# A nanobody against the hydrolase TatD

Target, hydrolase TatD from Parcubacteria group bacterium CG23_combo_of_CG06-09_8_20_14_all_35_6: MRGVIHCFTGNIEQAREYLDLGLYLGFNGIIFKNIQGINWQEIILKAPLDRILIETDSPYLTPPMAGVARNEPIFVKYVAQEIAKIKKLSYEEVTVQTTKNAQVLFNI

Starting binder, a nanobody (VHH) of 123 residues: QVQLQESGGGLVQPGGSLRLSCAASGDGFSKYTVGWYRQAPGHQRELVAVKLTNGDTSYTESVKGRFTISRDNARKMVYLQMNSLKPEDTAVYYCNAFDTRPGGSSGWGDDYWGQGTQVTVSS

Structure prediction before any mutation:
Amino acid sequence: MRGVIHCFTGNIEQAREYLDLGLYLGFNGIIFKNIQGINWQEIILKAPLDRILIETDSPYLTPPMAGVARNEPIFVKYVAQEIAKIKKLSYEEVTVQTTKNAQVLFNI
Amino acid sequence: QVQLQESGGGLVQPGGSLRLSCAASGDGFSKYTVGWYRQAPGHQRELVAVKLTNGDTSYTESVKGRFTISRDNARKMVYLQMNSLKPEDTAVYYCNAFDTRPGGSSGWGDDYWGQGTQVTVSS
Repeated sequence: MRGVIHCFTGNIEQAREYLDLGLYLGFNGIIFKNIQGINWQEIILKAPLDRILIETDSPYLTPPMAGVARNEPIFVKYVAQEIAKIKKLSYEEVTVQTTKNAQVLFNI
Repeated sequence: QVQLQESGGGLVQPGGSLRLSCAASGDGFSKYTVGWYRQAPGHQRELVAVKLTNGDTSYTESVKGRFTISRDNARKMVYLQMNSLKPEDTAVYYCNAFDTRPGGSSGWGDDYWGQGTQVTVSS
């Protein structure tokens, strides 16, 4: 059975290891934090889109563009936008594929 | 497998130009996304430029308008034309080829690196 690393917070070597094990990587607002040793741009660029999930599991991880918004759908929007920017894809392409990924992973 | 070999680095004055080359060997080069990264002493390696298989390009903000990535699939070459060079462009530059398409039993595809070429911009 395949699984997911929720709120992935690690470096590119860890990301590669998890993906090689067949796991999905869940990203949330942590991708907007500057963490020593973590290159989010490289990780997101190189991670296959069909193995990415978008999550909103922490109310204190506010994306820079969120302002006062704390709604879960709003956080998902900003994470998807950043992924689209990094991958040079449209927001729609990212949201369609990441939704499909969740359906495949969870049999829904 | 793809093997990558950079060349063209060197010492150049501010405002000068340099063209980096990356020779690829092995099968399937045309199927890979290609890019240039750089690492200055005491800094994390950063993406400089990427060229996707569909031809789209992306650049880090600090090099936009000054650097141009290109490729020649027939000759298996990747290039980085660097114009208006600044001291902050001083770094080891790495050629990278990687595959982000879905496939196989794992989610992470091929990821190949060259050994790097030093670029030094100094008056």

The site on the target included the helical residues Arg16, Leu19 and Asp20, a second helical stretch bearing Glu42, Leu45 and Lys46, and loop residues such as Asn39, Pro48 and Lys88. The nanobody met it with two of its binding loops, CDR2 and CDR3, and part of its framework. Numbering runs sequentially along each chain and follows no antibody scheme.

All structures and binding changes were predicted by computation, and none was confirmed by measurement. Each step mutated the working design, meaning the best design so far, and was compared with it.

## CDR3 beside the target's Asp20

Step 1 was Asn54→Thr/Trp108→His. Asn54 in CDR2 had no steady contact with the target, while Trp108 in CDR3 lay against target Ile12, Ala15, Arg16, Leu19 and Lys46. In the prediction, the change seemed to help greatly, and both mutations entered the working design.

Thr54 also stayed clear of the target. His108 covered less surface than tryptophan, resting on target Arg16 and Leu19, but gained a hydrogen bond to target Asp20. Elsewhere, binder Asp111 came close to the similarly charged target Glu42. A smaller, polar ring may have suited this charged helix, although this step alone could not divide the credit between the mutations.

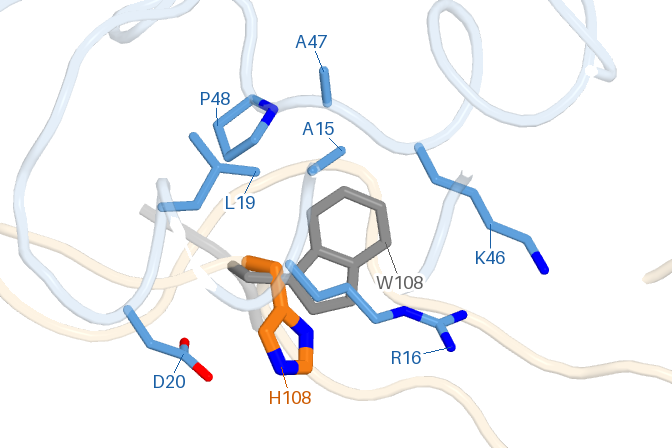
Trp108→His near target Arg16, Leu19, Asp20 and Lys46, with the old side chain in gray, the new one in orange and target residues in blue. These views use one predicted model apiece and draw its polar contacts as dashes; some don't hold up in repeat predictions, and the text doesn't count them.

## CDR2 and CDR3 around the target's Leu45 and Lys46

Step 2 was Val50→Phe, at a CDR2 position that only grazed target Leu45. The bottom line was much poorer predicted binding, so valine stayed. The variant could not be placed on the target with confidence, which left its contacts unknown. The space beside Leu45 may have been too small for an aromatic ring.

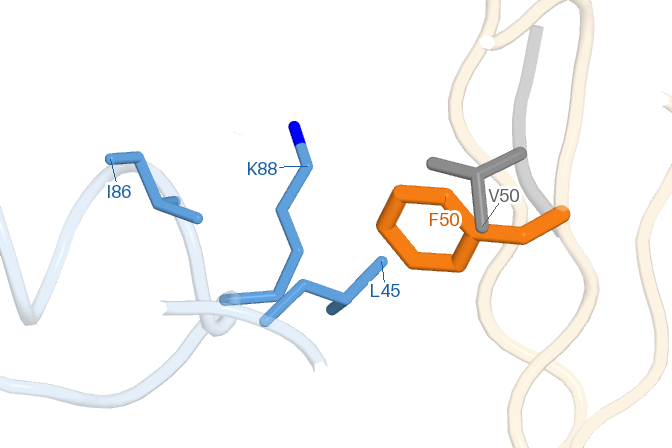
Val50→Phe with target Leu45, Ile86 and Lys88.

Step 3 was Asp99→Thr, at a CDR3 residue with no lasting target contact. Swapping in threonine was predicted to leave a far weaker binder, and it was dropped. No reliable complex emerged, and the contacts did not explain the loss. The aspartate may have helped shape the loop, since its neighbors Phe98 and Thr100 both touched the target.

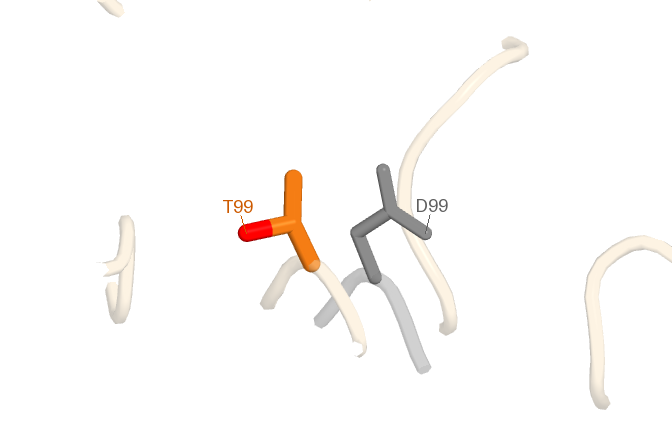
Asp99→Thr, with no target residue close enough to be drawn.

Step 4 was Ser58→Arg/Phe98→Tyr. Ser58 in CDR2 brushed target Lys88, and Phe98 in CDR3 rested on target Leu45 and Lys46. The pair left the predicted hold much looser than that of the working design and was discarded. No trustworthy binding geometry was found. Arginine could have repelled Lys88, or the tyrosine hydroxyl could have lacked a partner in a nonpolar contact, but the two effects were not separable.

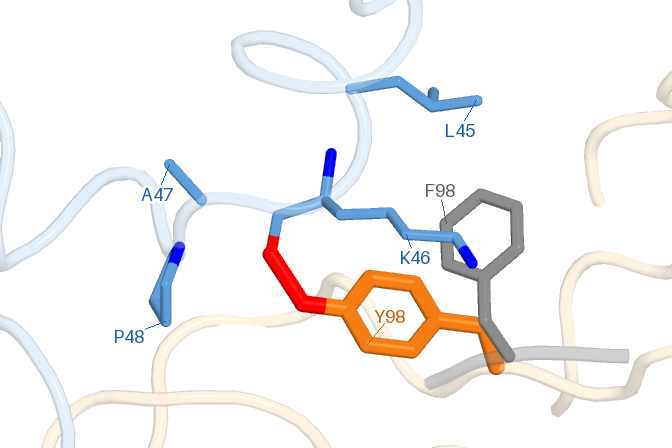
Phe98→Tyr with target Leu45, Lys46, Ala47 and Pro48.

Step 5 was Phe98→Leu alone, replacing the ring that lay on target Leu45 and Lys46. In this variant the modelled hold was far weaker, and phenylalanine was kept. The bound arrangement was uncertain. Because leucine is also hydrophobic, the result suggested that the size and flat face of the ring mattered. Such a face can lie along both a leucine and the carbon stem of a lysine.

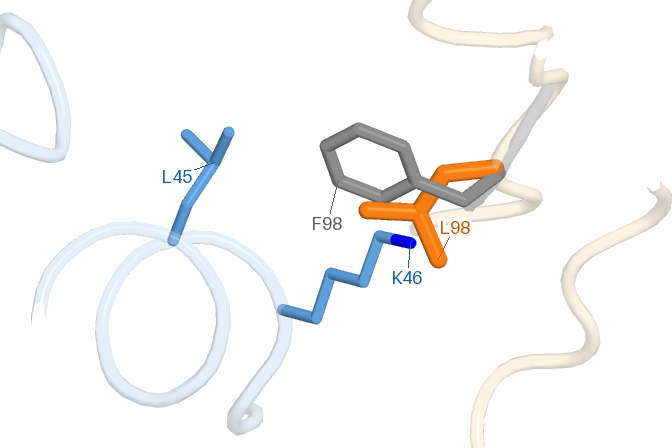
Phe98→Leu laid onto the earlier design's pose, with target Leu45 and Lys46.

Step 6 was Phe98→Trp/Pro102→Gly. Besides enlarging the ring on target Leu45 and Lys46, it removed a CDR3 proline that sat against target Pro48. The computed binding call was a large loss, and neither mutation was retained. The model gave no dependable view of the new contacts. Tryptophan may have been too bulky, while glycine may have both given up the Pro48 contact and slackened the loop.

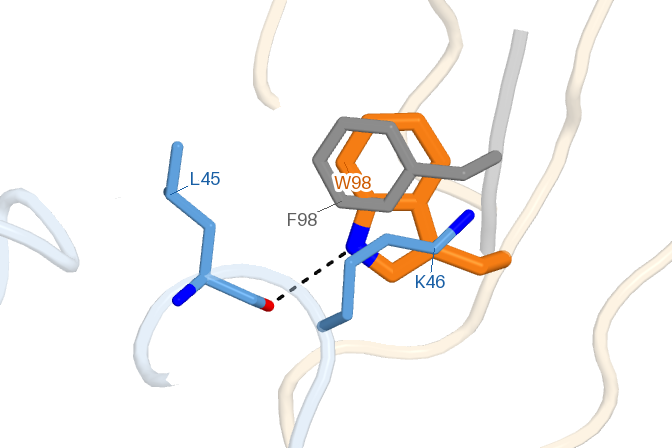
Phe98→Trp with target Leu45 and Lys46.

## CDR3 along the target's Arg16 helix

Step 7 was Asp111→Phe. This CDR3 aspartate formed salt bridges with target Arg16 and Lys46, though it also lay near the negative charge of target Glu42. The change seemed to hurt predicted binding badly, so aspartate remained. The variant had no convincing placement on the target. Phenylalanine cannot form salt bridges, and losing them probably cost more than any relief from repulsion could repay.

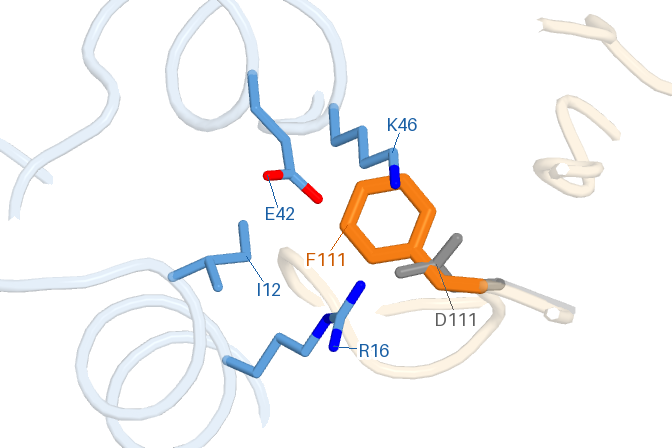
Asp111→Phe laid onto the earlier design's pose, with target Ile12, Arg16, Glu42 and Lys46.

Step 8 was His108→Trp, which restored the starting residue while keeping binder Thr54. The histidine had touched target Arg16 and Leu19 and hydrogen-bonded to Asp20. The bottom line on the reversal was much poorer computed binding, and histidine stayed.

Tryptophan again spread over target Ile12, Ala15, Arg16, Leu19 and Lys46, without the bond to Asp20. Binder Asp111 was no longer close to target Glu42 and lost its packing against target Lys46. This step isolated position 108 and pointed to histidine as the main source of the gain in step 1. Its polar contact, and perhaps the room it left for Asp111, appeared to outweigh broader hydrophobic coverage.

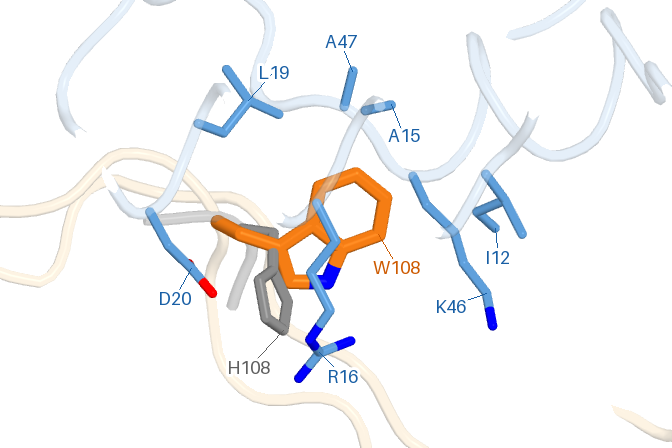
His108→Trp with target Ile12, Ala15, Arg16, Leu19, Asp20 and Lys46.

Step 9 was Gly107→Ser, at a CDR3 glycine in light contact with target Leu19, Asp20 and Pro48. Swapping in serine gave what was expected to be a far weaker binder, and glycine was retained. No well-defined complex was obtained. Glycine can adopt backbone angles that other residues tolerate poorly, so even a small side chain may have disturbed this part of the loop.

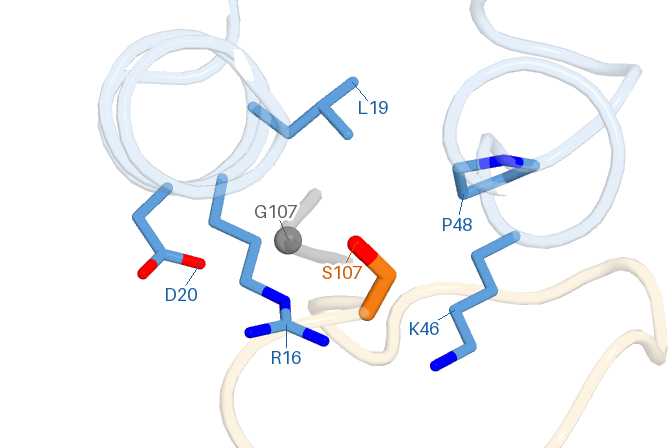
Gly107→Ser laid onto the earlier design's pose, with target Leu19, Asp20 and Pro48.

## The Lys88 edge and the outer parts of CDR3

Step 10 was Leu52→Ile/Ser105→Asn. Leu52 in CDR2 leaned on target Lys88, and Ser105 in CDR3 had no regular partner on the target. The mutations left the modelled hold much looser and were set aside. The new contacts could not be read with confidence. Isoleucine branches closer to the backbone and may have fitted Lys88 less well, but an effect of asparagine on CDR3 was also possible.

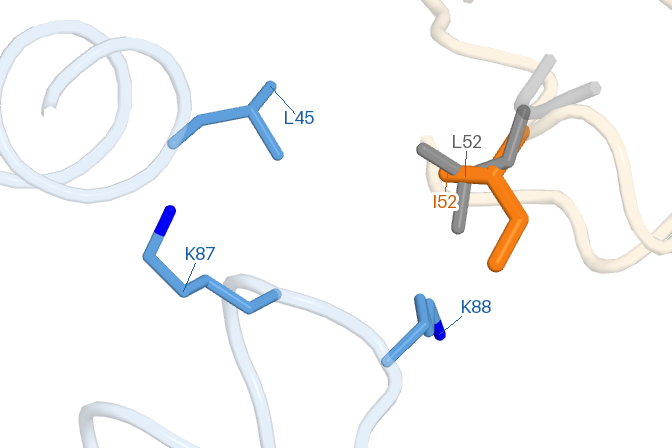
Leu52→Ile with target Leu45, Lys87 and Lys88.

Step 11 was Gly103→Thr, at a CDR3 position without steady target contact. In this variant the predicted hold was stronger, and Thr103 joined Thr54 and His108 in the working design. Threonine made no steady contact either, and binder His108 lost its packing against target Leu19, so the contacts at the mutated position did not explain the gain. Replacing a flexible glycine with a branched residue may have steadied the loop in its bound shape.

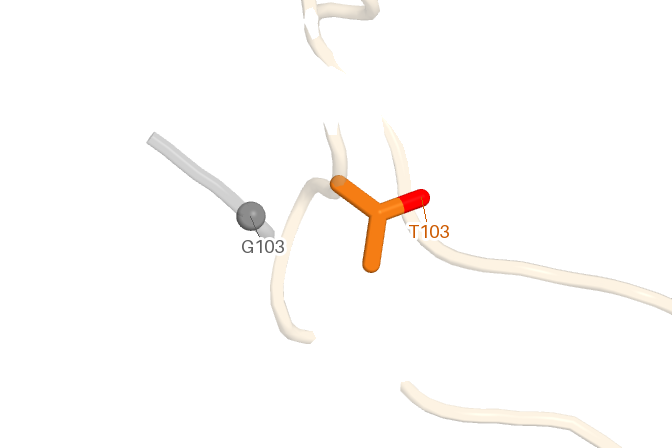
Gly103→Thr, with no target residue near enough to be drawn.

Step 12 was Asp110→Pro, at another CDR3 residue that made no consistent contact with the target. The predicted binding call was a large loss, and aspartate was kept. Proline did not engage the target either, leaving no direct explanation. It restricts the backbone and removes an amide hydrogen, which may have strained the segment carrying binder His108 and Asp111.

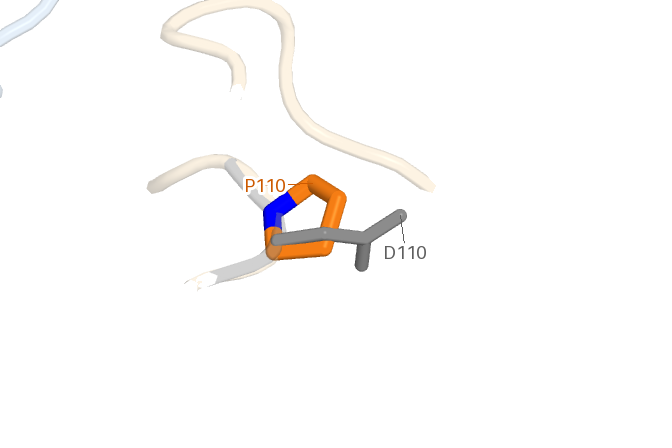
Asp110→Pro, with no target residue within drawing distance.

## Loop contacts with the target's Asp20, Leu45 and Lys88

Step 13 was Phe98→Gly/Ser106→Tyr. Phe98 covered target Leu45 and Lys46, and Ser106 in CDR3 hydrogen-bonded to target Asp20. By computation the change seemed to hurt greatly, and it was not carried forward. The binder's position on the target was unresolved. Glycine removed the ring entirely, and tyrosine was probably too long to reproduce the serine's hydrogen bond. Either could have accounted for the loss.

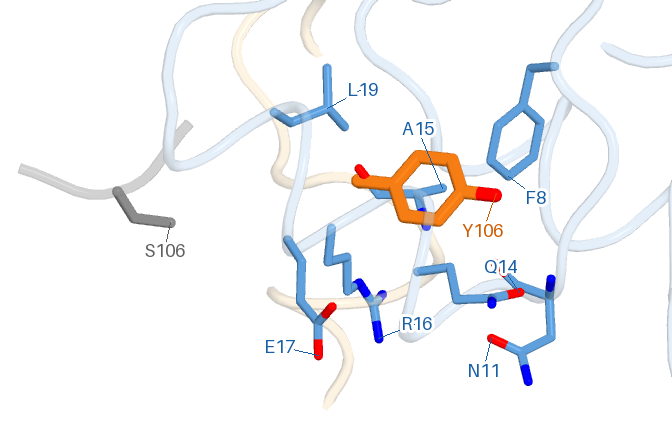
Ser106→Tyr laid onto the earlier design's pose, with target residues including Ala15, Arg16, Glu17 and Leu19.

Step 14 was Val50→Ala/Gly107→Arg. In the working design, Val50 now sat against target Leu45, and the backbone of Gly107 hydrogen-bonded to target Asp20. The bottom line was much poorer predicted binding, and both mutations were dropped.

Arg107 kept the backbone bond and lay against target Leu19, Asp20 and Gly22. However, Ala50 scarcely reached target Leu45, and binder Pro102 lost its contact with target Pro48. The added arginine contacts apparently did not offset thinner packing or a shifted loop, though the blame could not be assigned to either mutation.

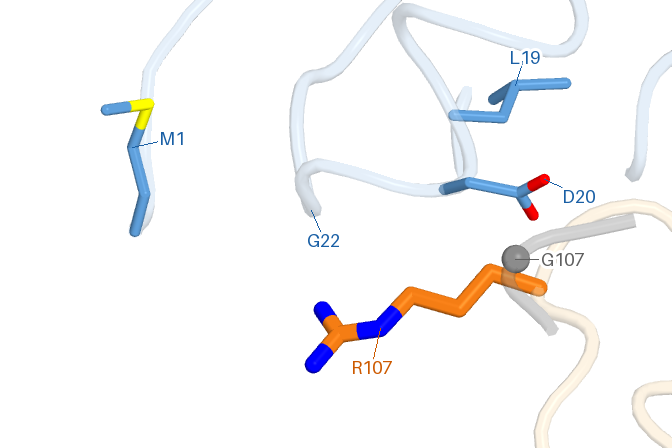
Gly107→Arg with target Met1, Leu19, Asp20 and Gly22.

Step 15 was Asp56→Ile/Phe98→Tyr. Asp56 in CDR2 lay against target Lys88, and Phe98 against target Leu45 and Lys46. Swapping in the pair was predicted to leave a much weaker binder, so the working design stood. No reliable pose was found. Isoleucine removed a negative charge beside a lysine, which may have been costly. Tyrosine had also featured in the loss at step 4, casting suspicion on its hydroxyl, but neither step tested it alone.

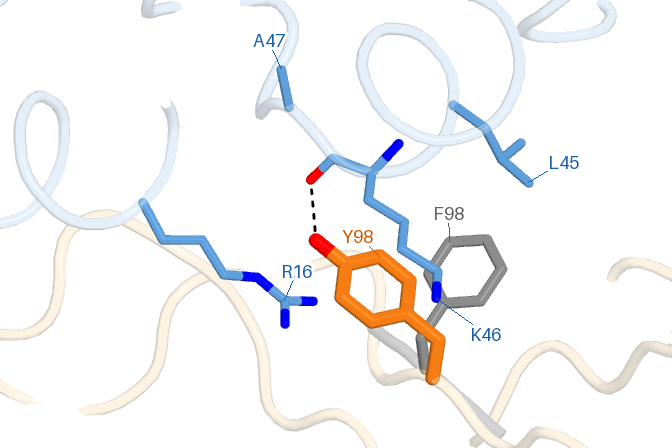
Phe98→Tyr with target Arg16, Leu45, Lys46 and Ala47.

Step 16 was Val50→Gly/Phe98→Trp. Both original side chains touched target Leu45, and Phe98 also touched target Lys46. The pair left the computed hold far looser and was rejected. The complex was too uncertain to show new contacts. A larger ring apparently could not make up for the missing valine, which suggested that the shape of the packing around Leu45 mattered.

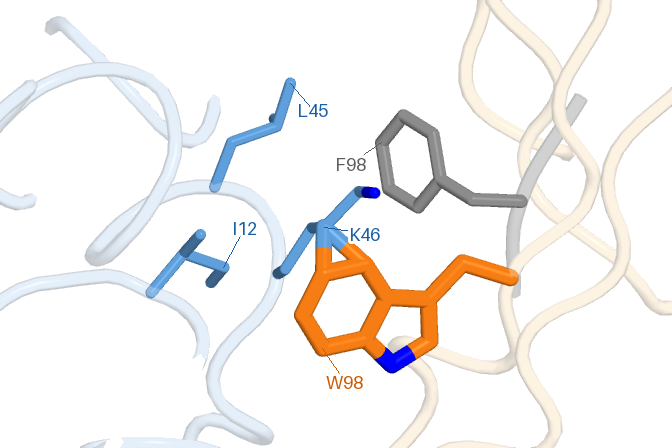
Phe98→Trp with target Ile12, Leu45 and Lys46.

## The whole interface

The best design was the one from step 11, carrying Asn54→Thr/Gly103→Thr/Trp108→His. It was predicted to bind far better than the starting nanobody, with moderate confidence in the modelled interface.

Final sequence: QVQLQESGGGLVQPGGSLRLSCAASGDGFSKYTVGWYRQAPGHQRELVAVKLTTGDTSYTESVKGRFTISRDNARKMVYLQMNSLKPEDTAVYYCNAFDTRPTGSSGHGDDYWGQGTQVTVSS

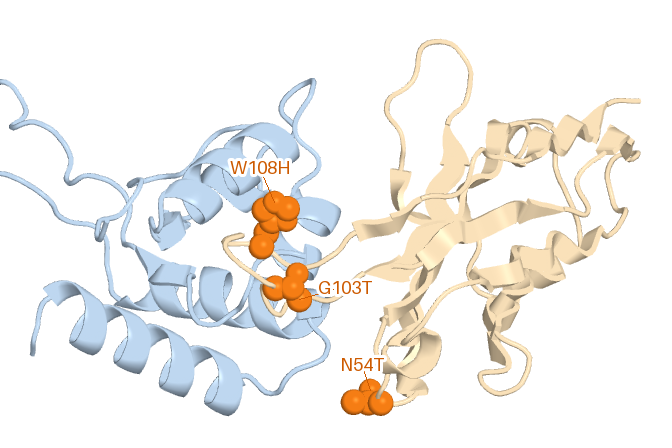
The final complex, with the target in pale blue, the binder in pale orange and the side chains that differ from the start as orange spheres.

The predictions favored a binder that combined closely fitted packing around target Leu45 and Lys46 with polar partners for the nearby charges. On the binder, the best-supported choices were phenylalanine at 98, aspartate at 111 to bridge target Arg16 and Lys46, and histidine over tryptophan at 108. Compact Val50 completed the packing on target Leu45, Pro102 met target Pro48, and Ser106 and the Gly107 backbone hydrogen-bonded to target Asp20.

Binder Leu52 and Asp56 lay against target Lys88, but like Pro102 and Ser106 they were mutated only in pairs. Other contacts went untested: binder Asn96 and Thr100 with target Lys46, and framework Tyr37, Gln44 and Arg45 with the target patch of Gly37, Asn39 and Glu42.

The predictions disfavored every variant that replaced binder Phe98, Val50 or Gly107, as well as a large hydrophobic ring at 108 or 111. They were also sensitive to CDR3 positions away from the target, favoring threonine over glycine at 103 but penalizing threonine at 99 and proline at 110, probably through the shape of the loop.